Designing a nanobody against a PAAR-like protein

The target is a PAAR-like protein from Pseudomonadota: MPGFLLHSGALVTCSHLGTAEPMTVSPQVSVSGQPIVTQTSTYGVTACQLPTVSSGAPPCASASWLCGATQVFSNGAPVLLTDSQSVCAPTGTPLIIGLTQFAVKGQ

Our starting nanobody, numbered sequentially along its chain, is: QVQLQESGGGLVQAGGSLRLSCAASGTISSDSPTGWYRQAPGKEREFVAAIFWNGSTNYADSVKGRFTISRDNAKNTVYLQMNSLKPEDTAVYYCAVLDYDYDYYDKNMYWGQGTQVTVSS

Structure prediction before any mutation:
């Protein structure tokens, strides 16, 4: 599916409103003045407010991507789009991809 | 400057209902992610529910099927409808809004002061 390219400044959260930030970026390509991110970029999650001692999973700490663009790559890795799928550890829940930019789409 | 005002808390018997409101003042985007959290005495604050920019929602397992989060964009207000209340739901309930600065890509969480919900058995 086409979607808008994610850049390093995009609003990304876990399902529990923890803030997710990329640990690496693709410096070769920028949109809206920010480097883009690719499928190989692990996201770090902070401020997830799940309790640390409850019977549920501990708070979201990191996330990885299950898929990215099928036709757009940076350094051999698919770029990420607003419809890219992810999974947080340890919760198993997805990142929620929000605001990025609306000028550049990819597949 | 963002300020959040919770209302709707109170004392209710088990099985009853309450509706919490979180009204935002200032220049907040109507699609800003908003959540409800709660903290019971002697426990950590825990996630209750969130509503995101596209209207999607997420709930803690302990409240699924009983609580509903919704948003009225015209009033800049997020609601938490709490049905089938249990004594275990007794807590101070906080709303929180994640504000995103498009110019600087800053993400700031703003919290309300909290509203007490007490469910008697």
């Amino acid at each position: 599916m086409p979607g808008f390219l994610l850049h390093s400044g995009a609003l990304v959260t876990c399902s529990h409103l923890g803030t997710a930030e990329p640990m690496t970026v693709s410096p070769q390509v920028s949109v809206s003045g920010q480097p883009i991110v690719t499928q190989t970029s692990t996201y770090g999650v902070t401020a997830c407010q799940l309790p640390t001692v409850s019977s549920g999973a501990p708070p979201c700490a990191s996330a990885s991507w299950l898929c990215g663009a099928t036709q757009v790559f940076s350094n051999g890795a698919p770029v990420l789009l607003t419809d890219s799928q992810s999974v947080c550890a340890p919760t198993g829940t997805p990142l929620i991809i929000g605001l990025t930019q609306f000028a550049v789409k990819g597949q | 400057q963002v300020q959040l005002q919770e209302s709707g808390g109170g004392l209710v018997q088990a099985g009853g209902s309450l509706r919490l409101s979180c009204a935002a003042s200032g220049t907040i985007s109507s699609d800003s992610p908003t959540g409800w959290y709660r903290q019971a005495p002697g426990k950590e604050r825990e996630f209750v529910a969130a509503i995101f920019w596209n209207g999607s929602t997420n709930y803690a397992d302990s409240v699924k099927g009983r609580f509903t989060i919704s948003r009225d964009n015209a009033k800049n207000t997020v609601y938490l409808q709490m049905n089938s209340l249990k004594p275990e739901d007794t807590a101070v309930y906080y709303c929180a809004v994640l504000d995103y600065d498009y110019d600087y890509y800053d993400k700031n969480m703003y919290w309300g002061q909290g509203t007490q919900v007490t469910v008697s058995s």

All structures and binding outcomes here come from computer prediction, not from measurement.

Mutant 1. We begin with W53R in CDR2 and Y100L in CDR3, and predicted affinity falls sharply. In the baseline, our best design so far, W53 lies against target L11, I96, I97 and G98. Y100 touches target A10, L11 and L99 and hydrogen-bonds to the G9 backbone. The mutant has no reliable pose. Adding charge beside a hydrophobic patch and removing the tyrosine could both hurt.

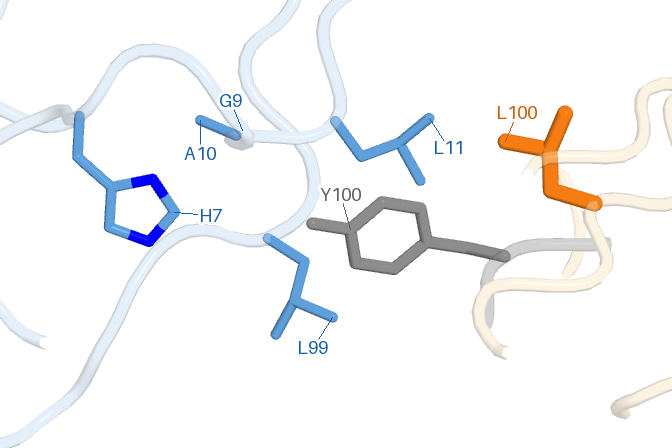
Y100L near target G9, A10, L11 and L99, with the old side chain gray, the new one orange and target residues blue. Throughout, dashed lines are the polar contacts of just the one model drawn; the text goes by what most predictions agree on, which may be fewer bonds.

Mutant 2. Next come P33I in CDR1 and D106S and K107Y in CDR3. Predicted affinity drops steeply, and the model cannot place the nanobody with confidence. P33 only grazes target L17, and D106 has no steady contact. K107, however, forms a salt bridge with target E21, hydrogen-bonds to the A10 backbone and touches L11 and T19. Tyrosine cannot supply that charge, a plausible cause, though the mutation is not isolated.

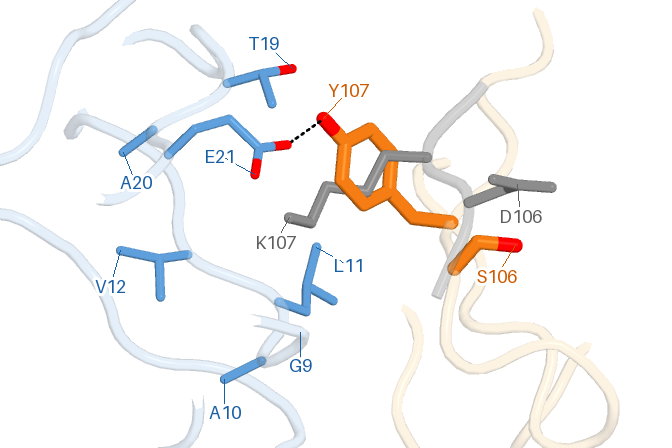
K107Y and D106S near target A10, L11, T19 and E21.

Mutant 3. With D31Y in CDR1 and A96L and M109F in CDR3, predicted affinity rises. The old side chains have little or no contact with the target. Now Y31 rests on target L99 and F102, L96 reaches L17, and F109 meets L17, T19 and A47. Covering more hydrophobic surface probably helps, although we cannot divide the credit. All three mutations enter the baseline.

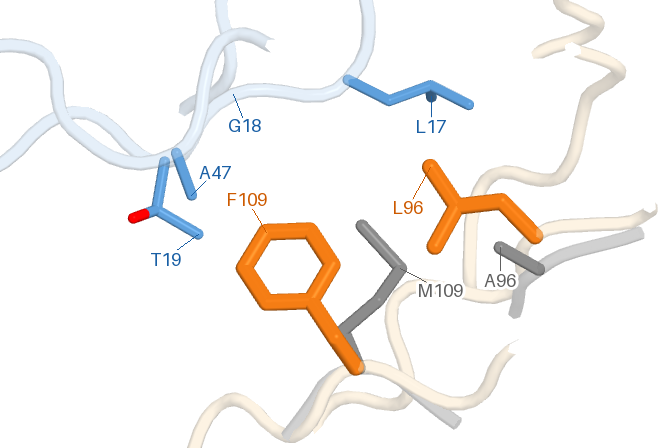
M109F and A96L near target L17, T19 and A47.

Mutant 4. Pairing P33A with L98E in CDR3 brings a large fall in predicted affinity. In the baseline, P33 sits against target L17, and the nanobody's L98 against L11 and T13. No dependable pose emerges for the mutant. Burying a glutamate beside a leucine is likely to be costly, though the alanine may contribute.

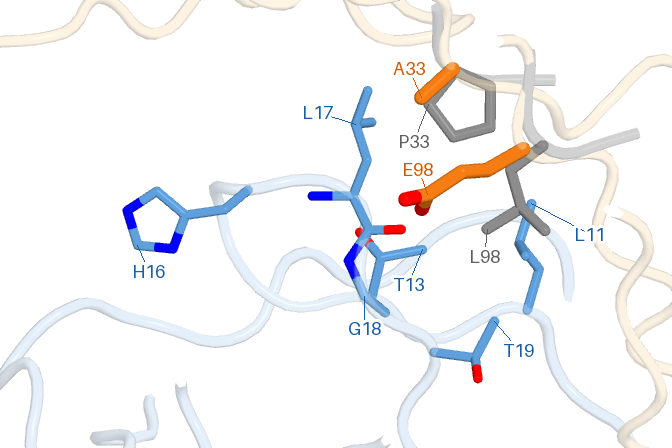
L98E and P33A laid onto the baseline's pose, near target L11, T13 and L17.

Mutant 5. We combine W53V with Y105F in CDR3, and predicted affinity rises. V53 keeps the tryptophan's contact with target G98 but gives up I97. F105 stays against target H7, G9 and Q34, without the tyrosine's hydrogen bond to the S32 backbone. Meanwhile, the nanobody's P33 shifts from target L17 to L11. These contacts do not explain the gain. Both mutations carry forward.

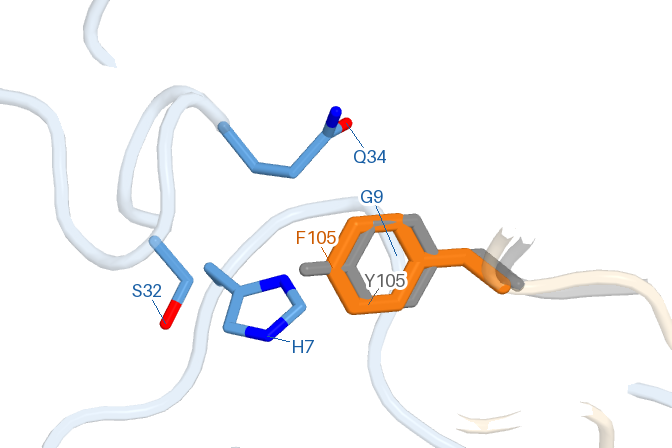
Y105F near target H7, G9, S32 and Q34.

Mutant 6. Y100V on its own lowers predicted affinity greatly. Valine still touches target L11, but it loses A10, L99 and the hydrogen bond to the G9 backbone. The nanobody's F105 also parts from target Q34. A short, branched side chain apparently cannot span the site that tyrosine fills.

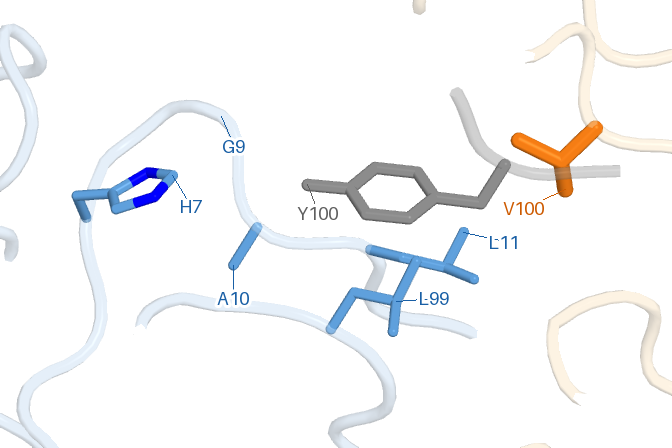
Y100V near target G9, A10, L11 and L99.

Mutant 7. Here we make G35Y in CDR1, L98S and Y100N. Predicted affinity plunges, and no pose can be trusted. The nanobody's L98 and Y100 both cover target L11 in the baseline, a job poorly suited to small polar residues. G35 just brushes target L17, so a tyrosine there might also crowd the interface.

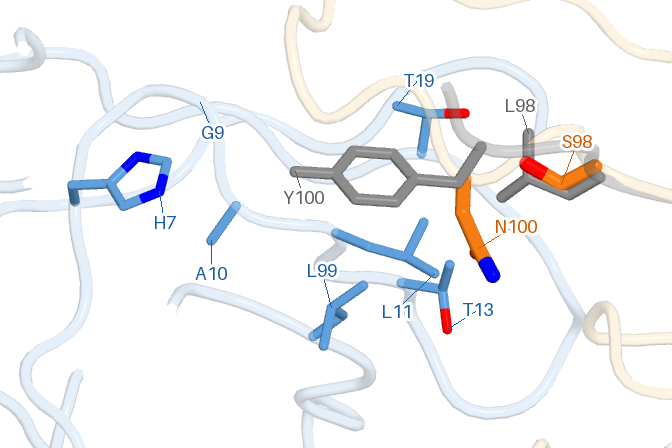
Y100N and L98S laid onto the baseline's pose, near target G9, A10, L11 and L99.

Mutant 8. For P33F with F105Y, predicted affinity falls a long way. The baseline has P33 against target L11 and F105 against H7, G9 and Q34, while the mutant's placement is uncertain. Earlier designs bind in the model with tyrosine at 105, so the bulky ring at 33 is the stronger suspect, though unproven.

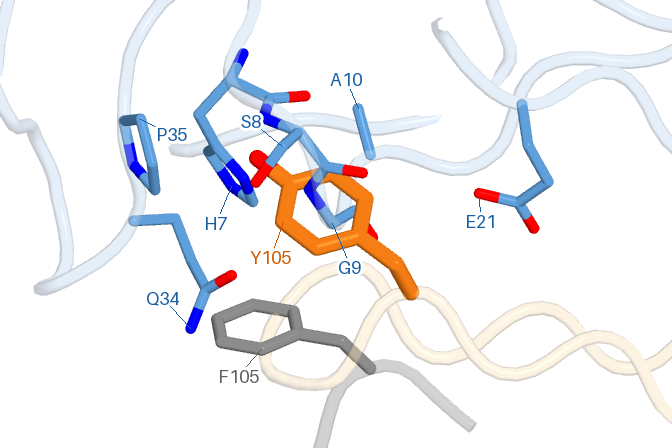
F105Y laid onto the baseline's pose, near target H7, G9 and Q34.

Mutant 9. V53A, Y100L and F105V together send predicted affinity far down. Each shrinks a side chain that touches the target: V53 at G98, Y100 around A10, L11 and L99, and F105 at H7, G9 and Q34. With no reliable pose, we can only infer that too much packing is lost, along with Y100's hydrogen bond.

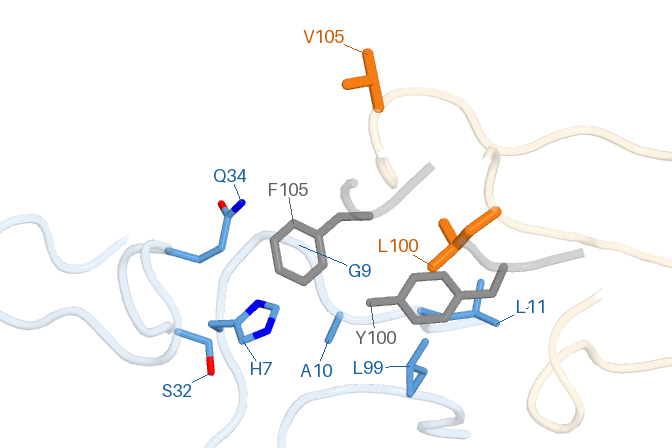
Y100L and F105V near target H7, G9, L11, Q34 and L99.

Mutant 10. F105L alone leaves predicted affinity about level. Leucine keeps target G9 and Q34 but lets go of H7, and the nanobody's Y100 loses its contact with A10. An aromatic ring therefore seems dispensable at 105 when a sizeable hydrophobic side chain replaces it. The baseline keeps phenylalanine.

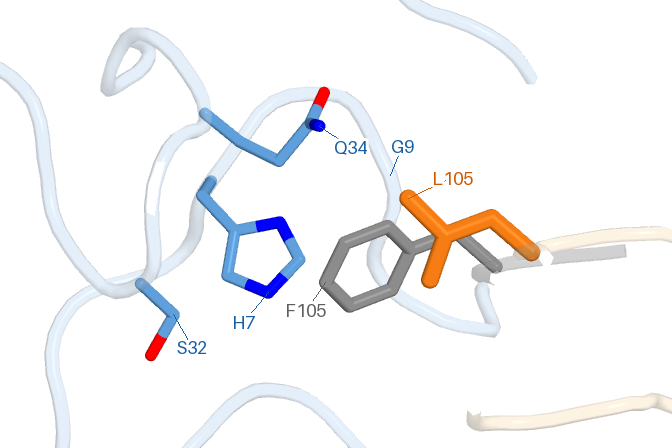
F105L near target H7, G9 and Q34.

Mutant 11. Now we try P33N, and predicted affinity rises sharply. Where proline rests on target L11, asparagine instead hydrogen-bonds to T13. The nanobody's V53 picks up contact with L11, while its N58 stops packing against target S15. A small amide suits a threonine hydroxyl, so the new bond is a likely reason, although removing proline may also relax the loop. N33 joins the baseline.

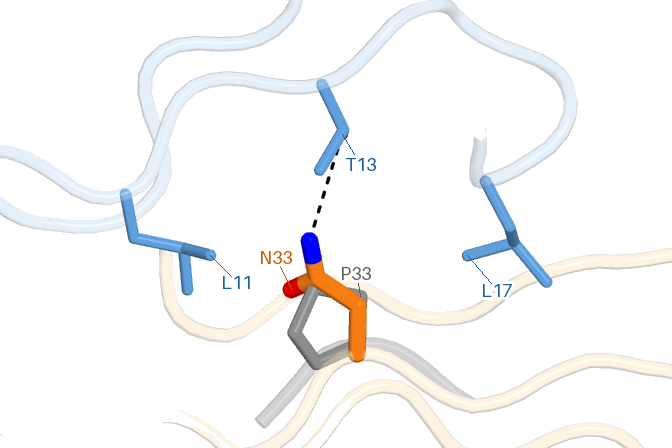
P33N near target L11, T13 and L17.

Mutant 12. Restoring the starting residues with V53W and F105Y makes predicted affinity fall heavily. Y105 touches the same target residues as phenylalanine, with no bond to S32. W53 keeps target G98 but loses L11, and the bond from the nanobody's N33 to T13 disappears. The large indole may disturb that neighborhood. The result agrees with mutant 5, but again the two mutations travel together.

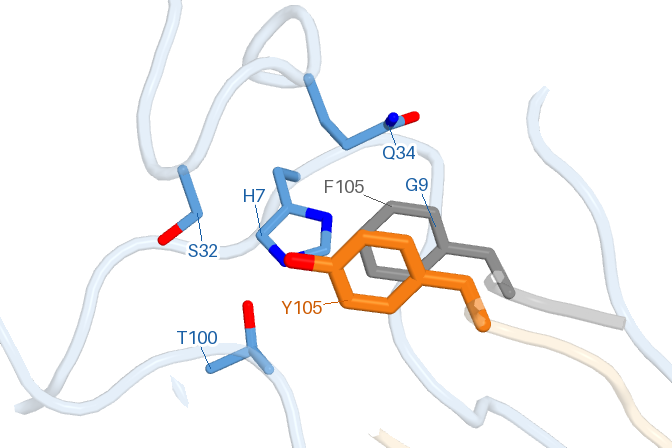
F105Y near target H7, G9, S32 and Q34.

Mutant 13. With the single mutation Y100E, predicted affinity collapses and the pose becomes uncertain. Glutamate offers no ring to lay across target A10, L11 and L99, and it brings charge to a nonpolar patch. Its side chain also lacks a donor to replace the tyrosine hydroxyl, the likely partner of the G9 backbone.

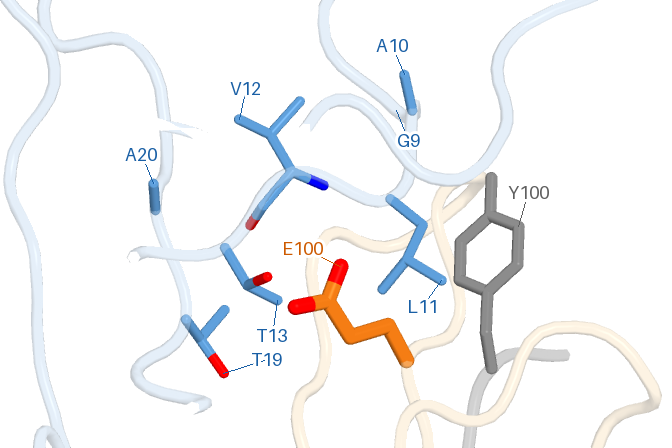
Y100E laid onto the baseline's pose, near target G9, A10 and L11.

Mutant 14. We make Y31F, G35N and F109G, and predicted affinity drops far below the baseline. Y31 lies on target L99, which phenylalanine could plausibly do too. Glycine, though, removes the whole side chain covering target L17 and A47, and N35 adds a polar group near L17. Without a credible pose, the blame remains unassigned.

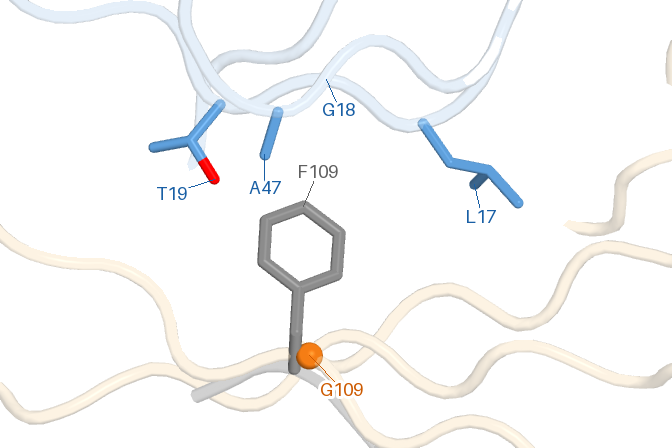
F109G laid onto the baseline's pose, near target L17, T19 and A47.

Mutant 15. N33P with F109M produces a steep fall in predicted affinity. Proline touches target L11 and L17 but cannot hydrogen-bond to T13, and the nanobody's V53 loses L11. Methionine retains target A47 but not L17. Given mutant 11, losing N33 could explain much of this, leaving the cost of methionine unclear.

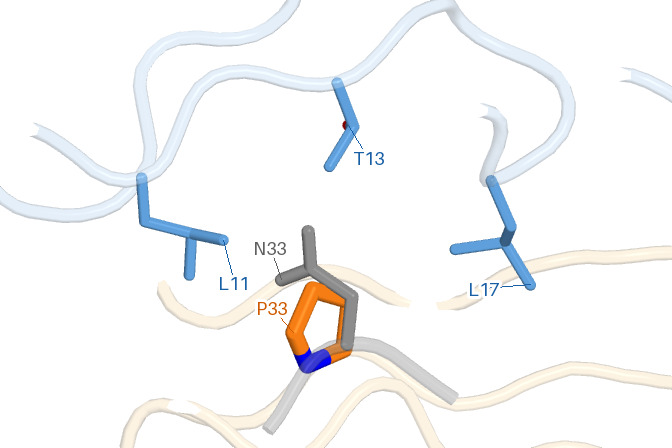
N33P near target L11, T13 and L17.

Mutant 16. Y100L is now tested by itself. Predicted affinity falls drastically, with no trustworthy pose. Leucine is hydrophobic, but it lacks the flat ring that covers target A10, L11 and L99 and the hydroxyl that could reach G9. Hydrophobicity alone seems insufficient, and this mutation may account for much of the loss in mutants 1 and 9.

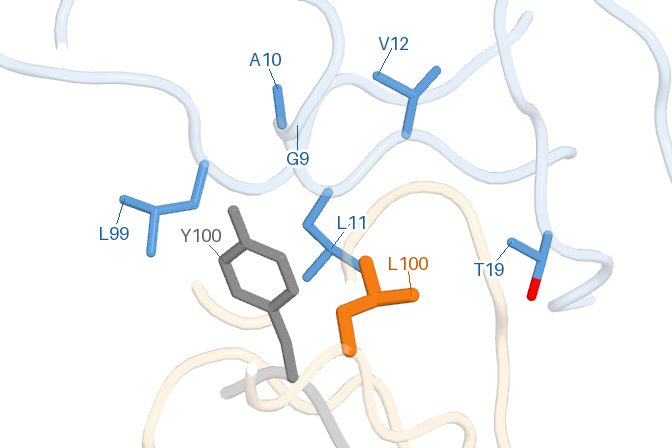
Y100L laid onto the baseline's pose, near target G9, A10, L11 and L99.

Mutant 17. Combining F52G and N54Y in CDR2 with Y100L, we see predicted affinity fall markedly. F52 covers target S15, L17 and I96, whereas glycine scarcely reaches I96. Y54 trades asparagine's bond to the I97 backbone and its contact with G98 for target T82. L100 keeps L11 and L99 but loses A10 and the G9 bond. The nanobody's N33 gains a bond to the target's I96 backbone, apparently too little to compensate.

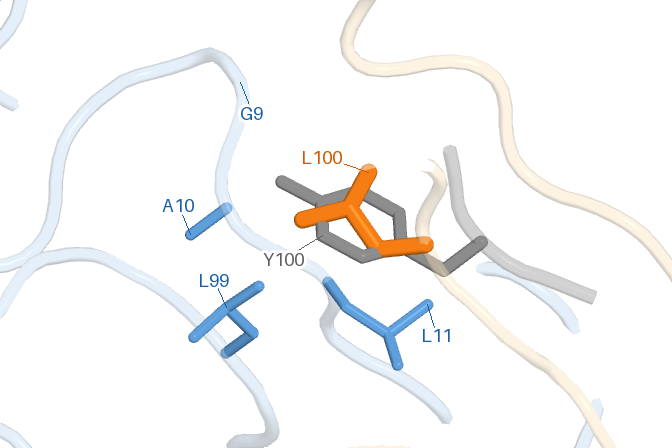
Y100L near target G9, A10, L11 and L99.

The best design overall is mutant 11, which carries D31Y, P33N, W53V, A96L, Y105F and M109F. Its modelled interface is confident, and its predicted affinity is far above that of the start.

Its sequence is: QVQLQESGGGLVQAGGSLRLSCAASGTISSYSNTGWYRQAPGKEREFVAAIFVNGSTNYADSVKGRFTISRDNAKNTVYLQMNSLKPEDTAVYYCLVLDYDYDYFDKNFYWGQGTQVTVSS

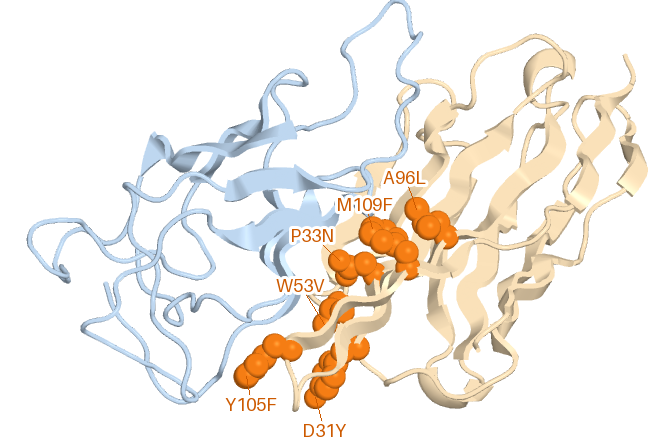
The final complex, with the target pale blue, the nanobody pale orange and side chains that differ from the start as orange spheres.

So what does this target want? The predictions favor hydrophobic cover for its strand leucines. The nanobody's V53, L98 and Y100 gather around L11, its A50, F52, L96 and F109 around L17, and its Y31, Y100 and Y102 around L99. Framework residues Y37, E44, R45, F47 and W111 extend the interface over target H16 and the loop from Q49 to S54.

The clearest single-residue preferences are tyrosine at nanobody position 100 and asparagine at 33, whose hydrogen bonds reach target G9 and T13. Position 105 accepts phenylalanine or leucine. Combined mutations suggest, less firmly, keeping K107 opposite target E21, N54 beside the I97 backbone and valine at 53. The predictions argue most strongly against replacing Y100 with valine, leucine or glutamate. They also caution against bulk at 33 or 35, charge at 53 or 98, and stripping the side chain from 52 or 109.